# Binding a Strand Surface on an Hsp20 Protein

How can helices grip a β-strand surface where aromatic rings lie among charged side chains? A binder must shield the nonpolar parts from water while leaving each nearby charge either solvated or paired. The target posing this problem is an Hsp20/alpha crystallin family protein from Candidatus Lokiarchaeota archaeon. Every structure and binding outcome described here is computed rather than measured.

Target sequence: MSELLEEEKSSEKELEKDKPSKLIAYPQICAMENEDGTGFDIEFQLPGVDKDTIKLKMDDEYIYITGETDTVKYAGFYNLCCPVEPKKAKTSYKEGLLKIHVPYKEIEMHTIDVKIE

Starting minibinder, 93 residues: QRRQELQQRFLQRLILADEEKESMSKGQLEEVLRNIAAEVFLEAGEEEFDAFFRMIRSAARVFFDEDFDDDEIVQIVEEARREAEEELERRRQ

In silico complex, binder last:
């Protein structure tokens, strides 16, 4: 009767029979270069998600986000096309919309004038 | 559609592994990650291997940067790819 349940339970948390897994949904994303050309403005649609459940991880090329409601778990993974500086990211969340502003990574510490011939 | 569905299932499995990792040894976590990756490669098919290799490596870096360095992650994902290649070859003959 329960041998299959025992195998699942020993391997993963979601093996609990009386605790249905939440539906996994992919959040809609919009990412654009900001008006100043200094970085990205990114928006995630996370309707109904409690701010305290949002996990946002970034490195200089990738962004990962999760967040959940009582019935849905959002999970998204995205490649940013240009390197960014995650330590300078600024975020805000209201009414199911997570906004992220992240500047590009500084590429050179010194610049030179390039002459056009 | 099919690529997106596979990506979502992959992310779900990574989320579960991340939630469980504090109860695992490093070796156990490596095995879990390798198994997840191998199943993804196998379902994706050989034409998708390069794209999924990059995605899996990148996601693993985001989730498990405190557990594995980049070389270890690449090795795990390469082993998973190899396991999937062997299984696909086995299925042909």
């Amino acid at each position: 009767m329960s041998e299959l349940l025992e195998e699942e339970k020993s391997s993963e948390k979601e093996l609990e029979k009386d605790k249905p897994s939440k539906l996994i949904a992919y959040p809609q994303i919009c990412a654009m270069e900001n008006e100043d050309g200094t970085g990205f403005d990114i928006e995630f649609q996370l309707p109904g998600v409690d701010k305290d459940t949002i996990k946002l991880k970034m490195d200089d090329e990738y962004i990962y986000i999760t967040g959940e409601t009582d019935t849905v778990k959002y999970a998204g993974f995205y490649n940013l096309c240009c390197p960014v500086e995650p330590k300078k990211a600024k975020t805000s969340y209201k009414e199911g919309l997570l906004k992220i502003h992240v500047p590009y990574k500084e590429i050179e510490m010194h610049t030179i004038d390039v002459k056009i011939e | 559609q099919r690529r997106q569905e596979l990506q979502q299932r992959f992310l779900q499995r990574l989320i579960l592994a991340d939630e469980e990792k504090e109860s695992m040894s490093k070796g156990q976590l490596e095995e879990v990650l390798r198994n997840i990756a191998a199943e993804v490669f196998l379902e994706a098919g050989e034409e998708e291997f390069d794209a999924f290799f990059r995605m899996i490596r990148s996601a693993a870096r985001v989730f498990f940067d405190e557990d594995f360095d980049d070389d270890e992650i690449v090795q795990i994902v390469e082993e998973a790819r190899r396991e999937a290649e062997e299984e696909l070859e086995r299925r042909r003959q």

The binder begins with two helices against the target. From helix 1, Gln8 meets target Tyr26, Leu11 covers target Ala75, Gly76 and Phe77, and Gln12 touches target Ile24. Further along, Ile15 rests against target Thr66 and Lys73, and Glu19 pairs with that lysine. From helix 3, Met55, Ser58, Val62 and Phe63 cover the target's Tyr62, Tyr64 and Phe77, while Arg61 forms a salt bridge with target Asp59.

Each step mutates the best binder so far, called the incumbent, and is judged against it.

## Step 1: L11H, V62I

Following L11H and V62I, the complex shows essentially unchanged predicted binding. Binder His11 keeps target Phe77 but gives up Ala75 and Gly76, while Ile62, like the valine, touches target Lys57 and Tyr64. The binder shifts, and its Gln8 gains a backbone hydrogen bond to target Tyr26, possibly offsetting the loss. Neither mutation is kept.

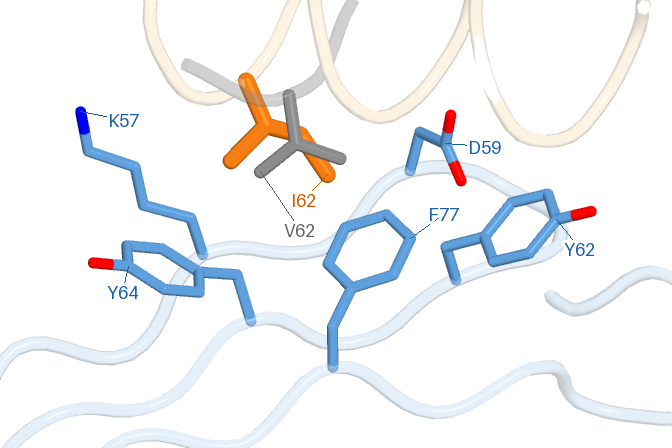
V62I near target Lys57 and Tyr64, with the old side chain in gray, the new in orange and target residues in blue. Only one of the repeated predictions is pictured each time, with dashes for its possible hydrogen bonds; some don't hold up in repeat predictions, and the text doesn't count them.

## Step 2: Q8D, L11F, Q12M

Given Q8D, L11F and Q12M, the variant is expected to roughly equal the incumbent. Binder Asp8 and Met12 retain their predecessors' partners. In a shifted pose, the larger Phe11 also reaches target Tyr64, and binder Met55 meets target Tyr62. The extra contact brings no evident benefit, so the starting design stays.

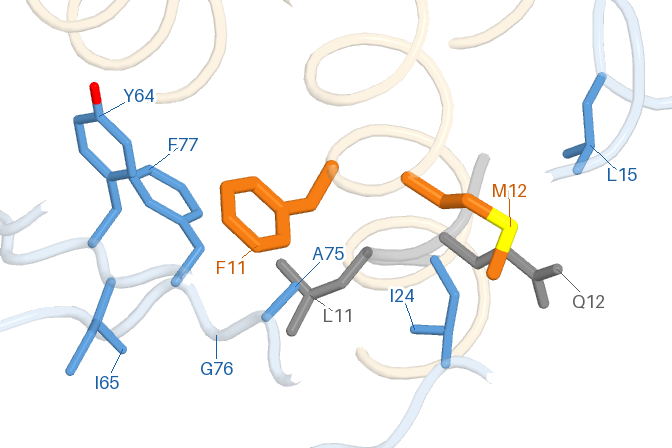
L11F and Q12M with target Ile24, Tyr64 and Phe77.

## Step 3: L11Y, Q12K, A59F

Should L11Y, Q12K and A59F be made, recognition is predicted to continue much as before. The pose moves, binder Tyr11 adds a hydrogen bond to the backbone of target Gly76, and Lys12 still touches target Ile24. Phe59 reaches target Tyr62, Tyr64 and Phe77, where alanine has no lasting contact. These additions do not explain the tie, and the incumbent stands.

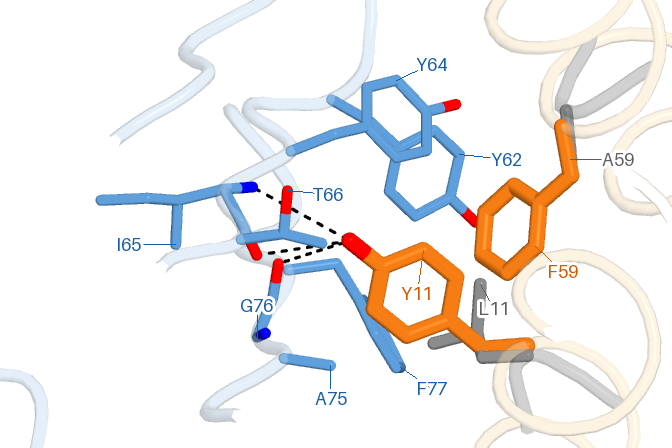
L11Y and A59F near target Tyr62, Gly76 and Phe77, with the old binder overlaid on the new pose.

## Step 4: Q8M, L11F, A59F

Q8M, L11F and A59F, compared with the incumbent, produce about equivalent modelled binding. Binder Met8 adds target Phe77, Phe11 adds target Tyr64, and Phe59 meets target Tyr62 and Phe77. As the binder moves, however, its Met55 leaves target Phe77 and its Arg61 loses target Asp59. Gains and losses may cancel, and nothing is carried forward.

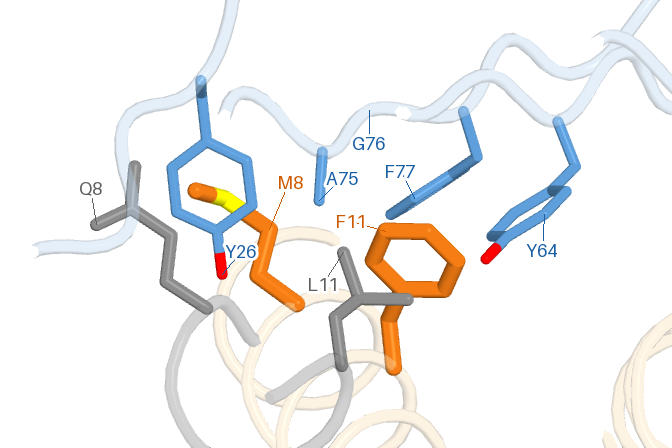
L11F and Q8M with target Tyr26, Tyr64 and Phe77.

## Step 5: Q8L, E20F, S58A, F63L

The Q8L, E20F, S58A and F63L variant brings no clear predicted gain or loss. Binder Ala58 and Leu63 still touch target Tyr62 and Tyr64 respectively, suggesting that neither the serine hydroxyl nor the phenyl ring is essential. In the altered pose, binder Leu8 and Phe20 lack stable partners, and Gln12 leaves target Ile24. The incumbent remains.

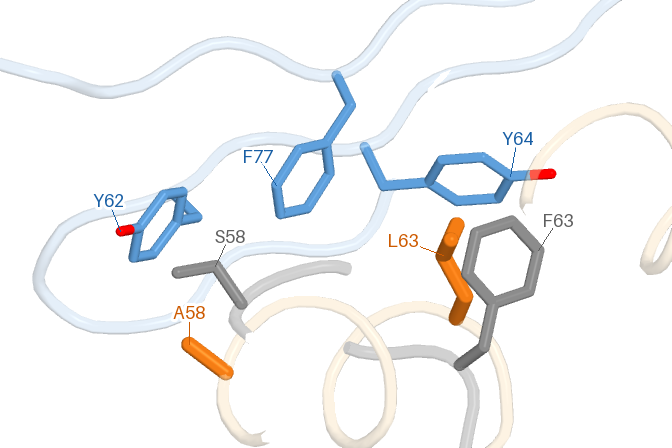
S58A and F63L beside target Tyr62, Tyr64 and Phe77.

## Step 6: Q4Y, L16F, D18E, E19K

With Q4Y, L16F, D18E and E19K, the modelled complex seems more loosely bound. No reliable pose emerges, so only the old contacts offer clues. Binder positions 4, 16 and 18 make little contact in the incumbent, but Glu19 pairs with target Lys73. Reversing that charge could turn attraction into repulsion, though its effect is not isolated. The variant is dropped.

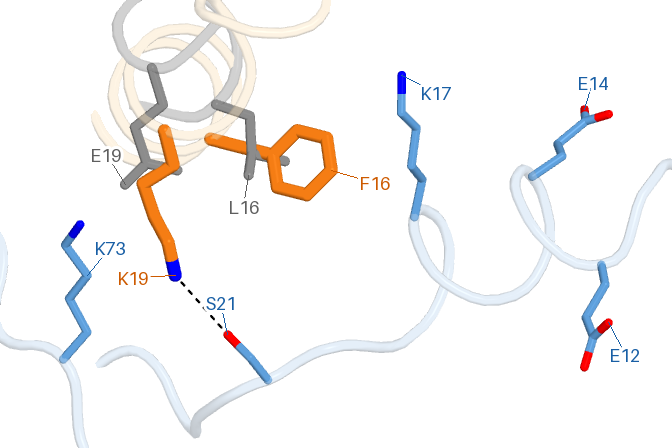
E19K and L16F with target Glu14, Ser21 and Lys73.

## Step 7: I15F, S58P, R61L, V62H

Following I15F, S58P, R61L and V62H, the complex shows impaired predicted binding. All four replace interface residues, and the variant cannot be placed with confidence. Proline may disturb helix 3 because it lacks a backbone amide hydrogen, and leucine cannot reproduce the salt bridge to target Asp59. The starting design stays.

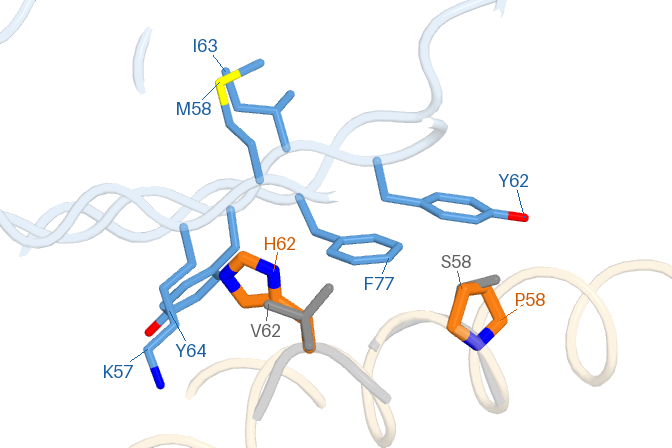
V62H and S58P near target Lys57, Tyr62 and Tyr64, with the variant overlaid on the earlier pose.

## Step 8: E22D, S58G, F63M

Given E22D, S58G and F63M, the variant is expected to surpass the incumbent. Flexible binder Met63 keeps target Tyr64 and adds Phe77, Gly58 only grazes the target, and loop residue Asp22 has no regular partner. The binder resettles so that its Leu16 meets target Ile24 and its Asp18 hydrogen-bonds to target Tyr64, while its Gln12, Met55 and Val62 each lose a contact. A more adaptable helix 3 face may allow this seating. All three mutations enter the new incumbent.

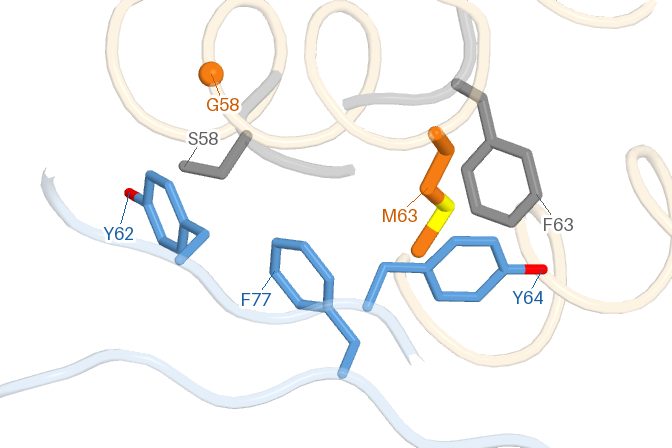
F63M and S58G beside target Tyr62, Tyr64 and Phe77.

## Step 9: I15V, L16R, E20Q, A59M

Should I15V, L16R, E20Q and A59M be made, recognition is predicted to improve greatly. The pose shifts, and binder Val15 nestles among target Ile24, Tyr64 and Lys73, whereas the incumbent's isoleucine touches Ala75. Binder Arg16 preserves contact with target Ile24 and hydrogen-bonds to the backbone of target Lys22, as suits a long side chain with a polar tip. Met59, like the alanine, touches target Phe77, and Gln20 stays out of contact.

Binder Gln8 gains a backbone hydrogen bond to target Tyr26, and binder Lys21 escapes the like charge of target Lys57, although Asp18 releases target Tyr64. No single mutation can take the credit, and all four are kept.

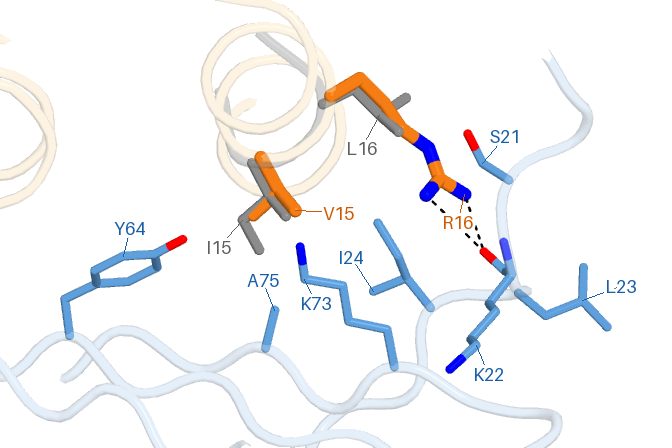
I15V and L16R near target Lys22, Ile24, Tyr64 and Lys73, with the old binder overlaid on the new pose.

## Step 10: F10L, Q12A

F10L and Q12A, compared with the incumbent, produce tighter predicted binding. Binder Ala12 touches target Ile24 just as glutamine does, and position 10 has no persistent target contact either way. The contacts do not explain the gain, though alanine's strong helix preference may contribute. This variant becomes the incumbent.

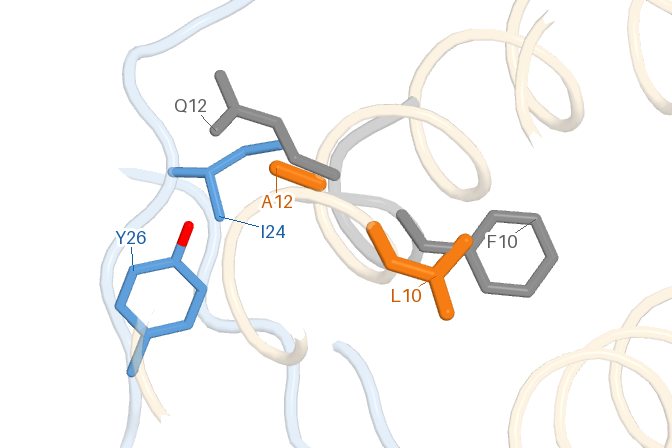
Q12A and F10L with target Ile24 and Tyr26.

## Step 11: E31R, L33R, E48D

The E31R, L33R and E48D variant is one to drop, with far worse predicted binding. None of these positions engages the target before or after. Elsewhere, despite some new contacts, binder Val15 loses target Tyr64, Asp18 its salt bridge to target Lys55, and Val62 its backbone hydrogen bond to target Lys57. The effect is presumably indirect, perhaps through disturbed helix packing or added positive charge.

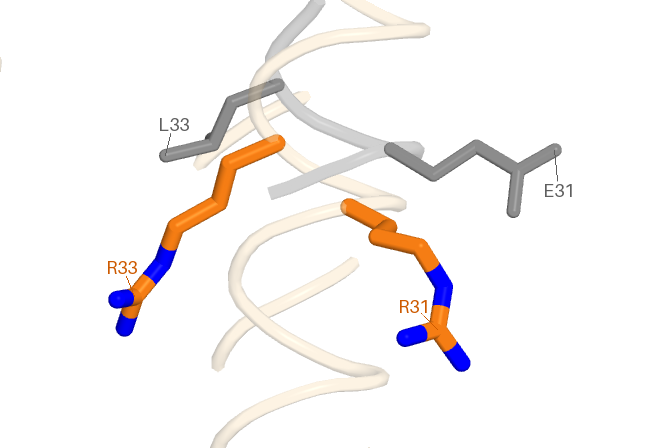
E31R and L33R, with no target residue near enough to draw.

## Step 12: L11Y, M59I, V62H, M63I

With L11Y, M59I, V62H and M63I, the computed complex seems more loosely bound. Binder Tyr11 and Ile59 keep the old partners, but positions 62 and 63 both lose backbone hydrogen bonds to target Lys57, and Ile63 disengages. In the shifted pose, binder Val15 also leaves target Ile24 and Tyr64. Branching close to the backbone may make isoleucine a poorer fit than methionine at position 63. The incumbent holds.

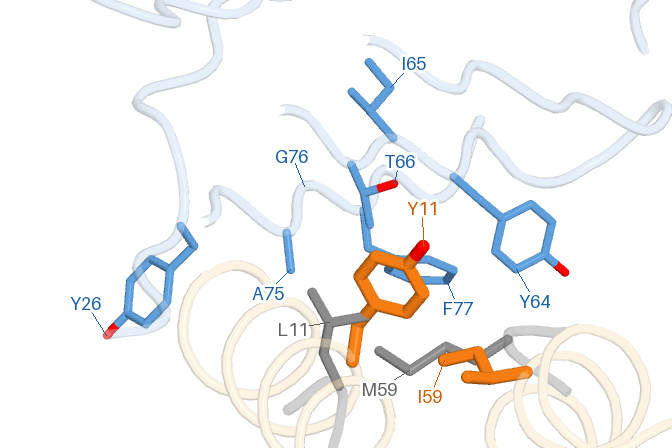
L11Y and M59I with target Tyr64, Ala75, Gly76 and Phe77.

## Step 13: L11F, D18F, D65E

Following L11F, D18F and D65E, the complex shows severely impaired predicted binding, with no dependable pose. In the incumbent, binder Asp18 and Asp65 pair with target Lys55 and Lys57. Phenylalanine removes the first charge, and glutamate extends the second. L11F appears in tied variants in steps 2 and 4, which casts suspicion on the aspartate replacements, although the surrounding binder now differs. Nothing is kept.

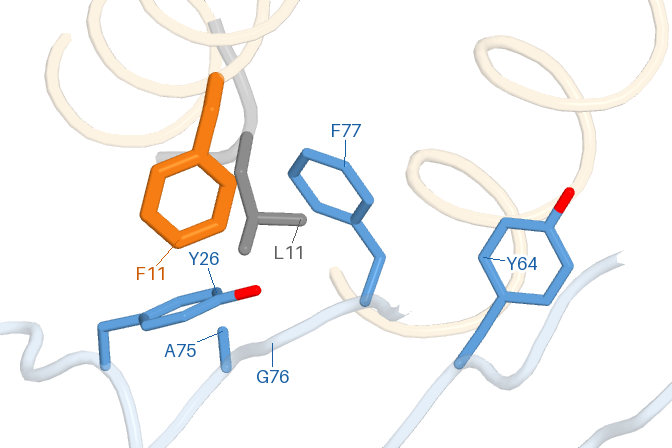
L11F with target Tyr26, Tyr64 and Phe77.

## Step 14: Q8T, A12L, R16Q, R54W

Given Q8T, A12L, R16Q and R54W, the variant is expected to fall far short of the incumbent. Binder Thr8 and Leu12 still meet target Tyr26 and Ile24, and Trp54 finds no steady partner. Binder Gln16 touches target Leu15, giving up arginine's hold on Ser21, Lys22 and Ile24. The binder shifts, and its Leu11 and Val15 lose contacts. Losing the arginine while enlarging position 12 may unseat helix 1. The variant is discarded.

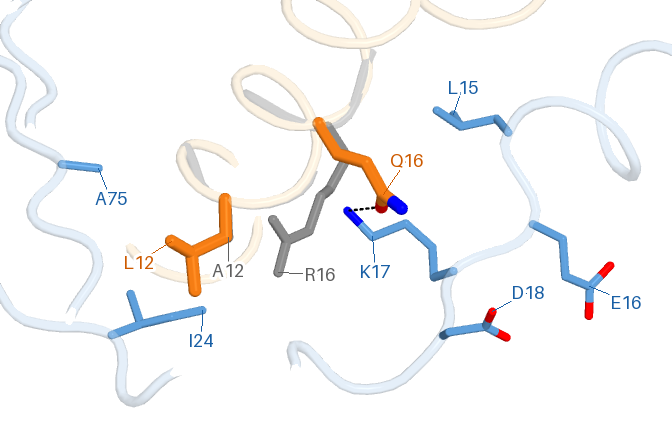
R16Q and A12L near target Leu15 and Ile24, with the old binder overlaid on the new pose.

## Step 15: Q8E, D18Q, R61V

Should Q8E, D18Q and R61V be made, recognition is predicted to deteriorate. Binder Glu8 retains target Tyr26. Gln18 trades the salt bridge with target Lys55 for a hydrogen bond to Lys73, and Val61 trades bridges with target Asp59 and Glu61 for contact with Lys57. The pose changes, with binder Leu11 and Val15 leaving target Tyr64. New contacts apparently fail to compensate, and the incumbent stays.

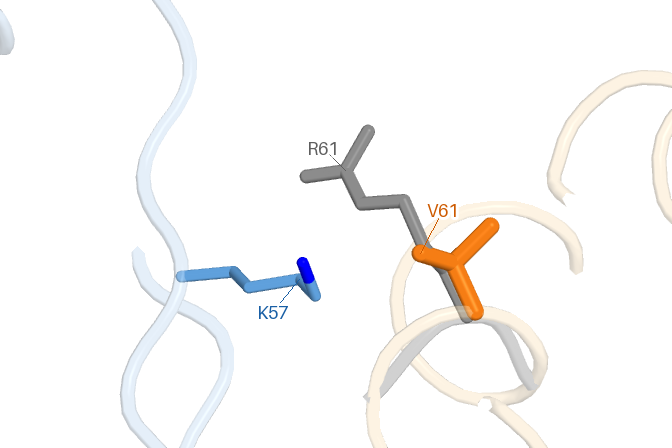
R61V beside target Lys57, with the old binder overlaid on the new pose.

## Step 16: Q8N, L11E, E19D

Q8N, L11E and E19D, compared with the incumbent, produce much looser modelled binding. Binder Asn8 and Asp19 preserve the interactions with target Tyr26 and Lys73. Glu11, however, retains only target Phe77, abandoning Tyr64, Ala75 and Gly76, and binder Asp18 loses target Lys55. A carboxylate is costly to strip of water, making L11E on this nonpolar patch a likely but unproven cause. The mutations are rejected.

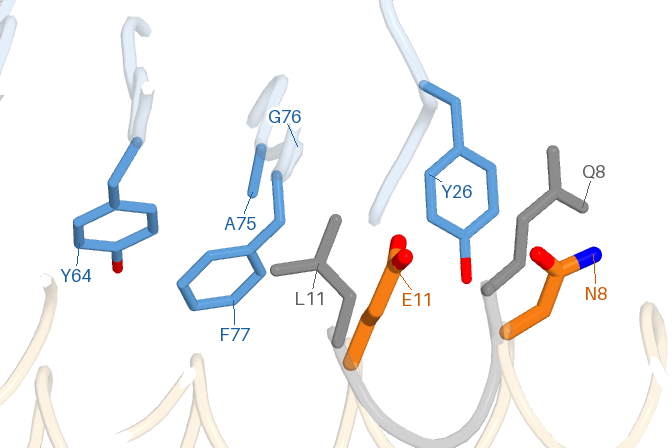
L11E and Q8N with target Tyr26, Ala75, Gly76 and Phe77.

## Step 17: Q7R, R9S, R16H, R61N

The Q7R, R9S, R16H and R61N variant is predicted to bind worse and is dropped. Binder Arg7 gains a hydrogen bond to the backbone of target Phe77, while Ser9 loses a marginal contact. His16 hydrogen-bonds to target Ser21 but misses Lys22 and Ile24, and Asn61 forfeits both salt bridges. The shorter replacements at 16 and 61 plausibly lack arginine's reach and charge.

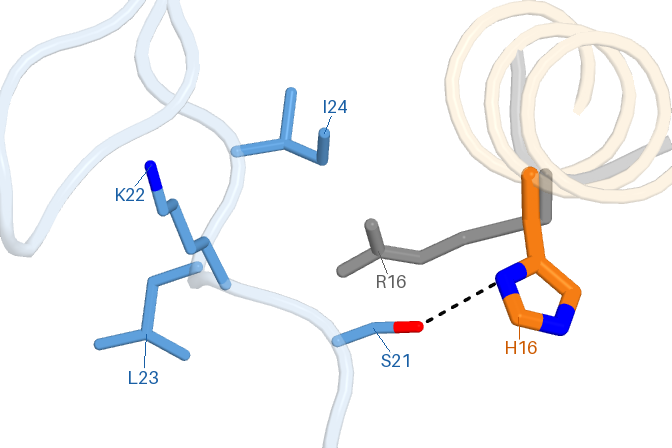
R16H beside target Ser21, Lys22, Leu23 and Ile24.

## What this target wants

The best design overall comes from step 10 and is predicted to bind far better than the start. It carries F10L, Q12A, I15V, L16R, E20Q, E22D, S58G, A59M and F63M.

Final sequence: QRRQELQQRLLARLVRADEQKDSMSKGQLEEVLRNIAAEVFLEAGEEEFDAFFRMIRGMARVMFDEDFDDDEIVQIVEEARREAEEELERRRQ

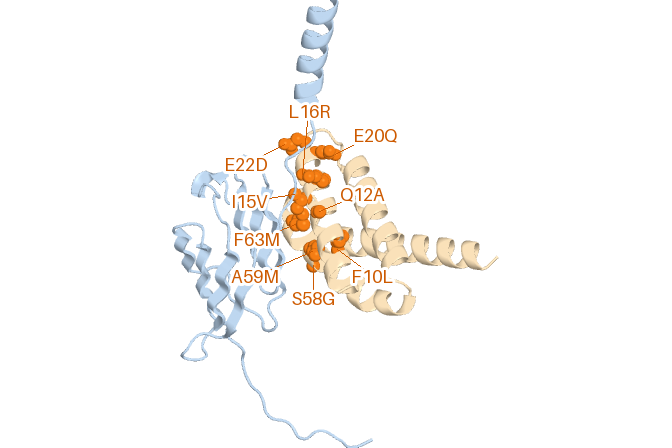
The final complex, with the target in pale blue, the binder in pale orange and side chains that differ from the start as orange spheres.

The predictions favor a nonpolar center built from moderately sized side chains. On helix 1, binder Leu11 covers target Tyr64, Ala75, Gly76 and Phe77, while compact Ala12 and Val15 meet target Ile24. On helix 3, the favored combination is Gly58 with flexible Met59 and Met63, the methionines lying against target Phe77 and Tyr64.

Around that center, they favor matched polar groups. Binder Asp18, Glu19 and Asp65 pair with target Lys55, Lys73 and Lys57 respectively. Binder Arg61 bridges to target Asp59 and Glu61, and binder Arg16 reaches the target loop at Lys22. Backbone hydrogen bonds link binder Gln8 to target Tyr26, and binder Val62 and Met63 to target Lys57.

Because the mutations come in groups, each preference is an inference. Within that limit, the predictions argue against a negative charge at binder position 11, shortening the arginines at 16 and 61, removing or reversing paired charges, and assuming that positions outside the interface are free to change. Added aromatic bulk accompanies no predicted improvement here, even when it makes more contacts.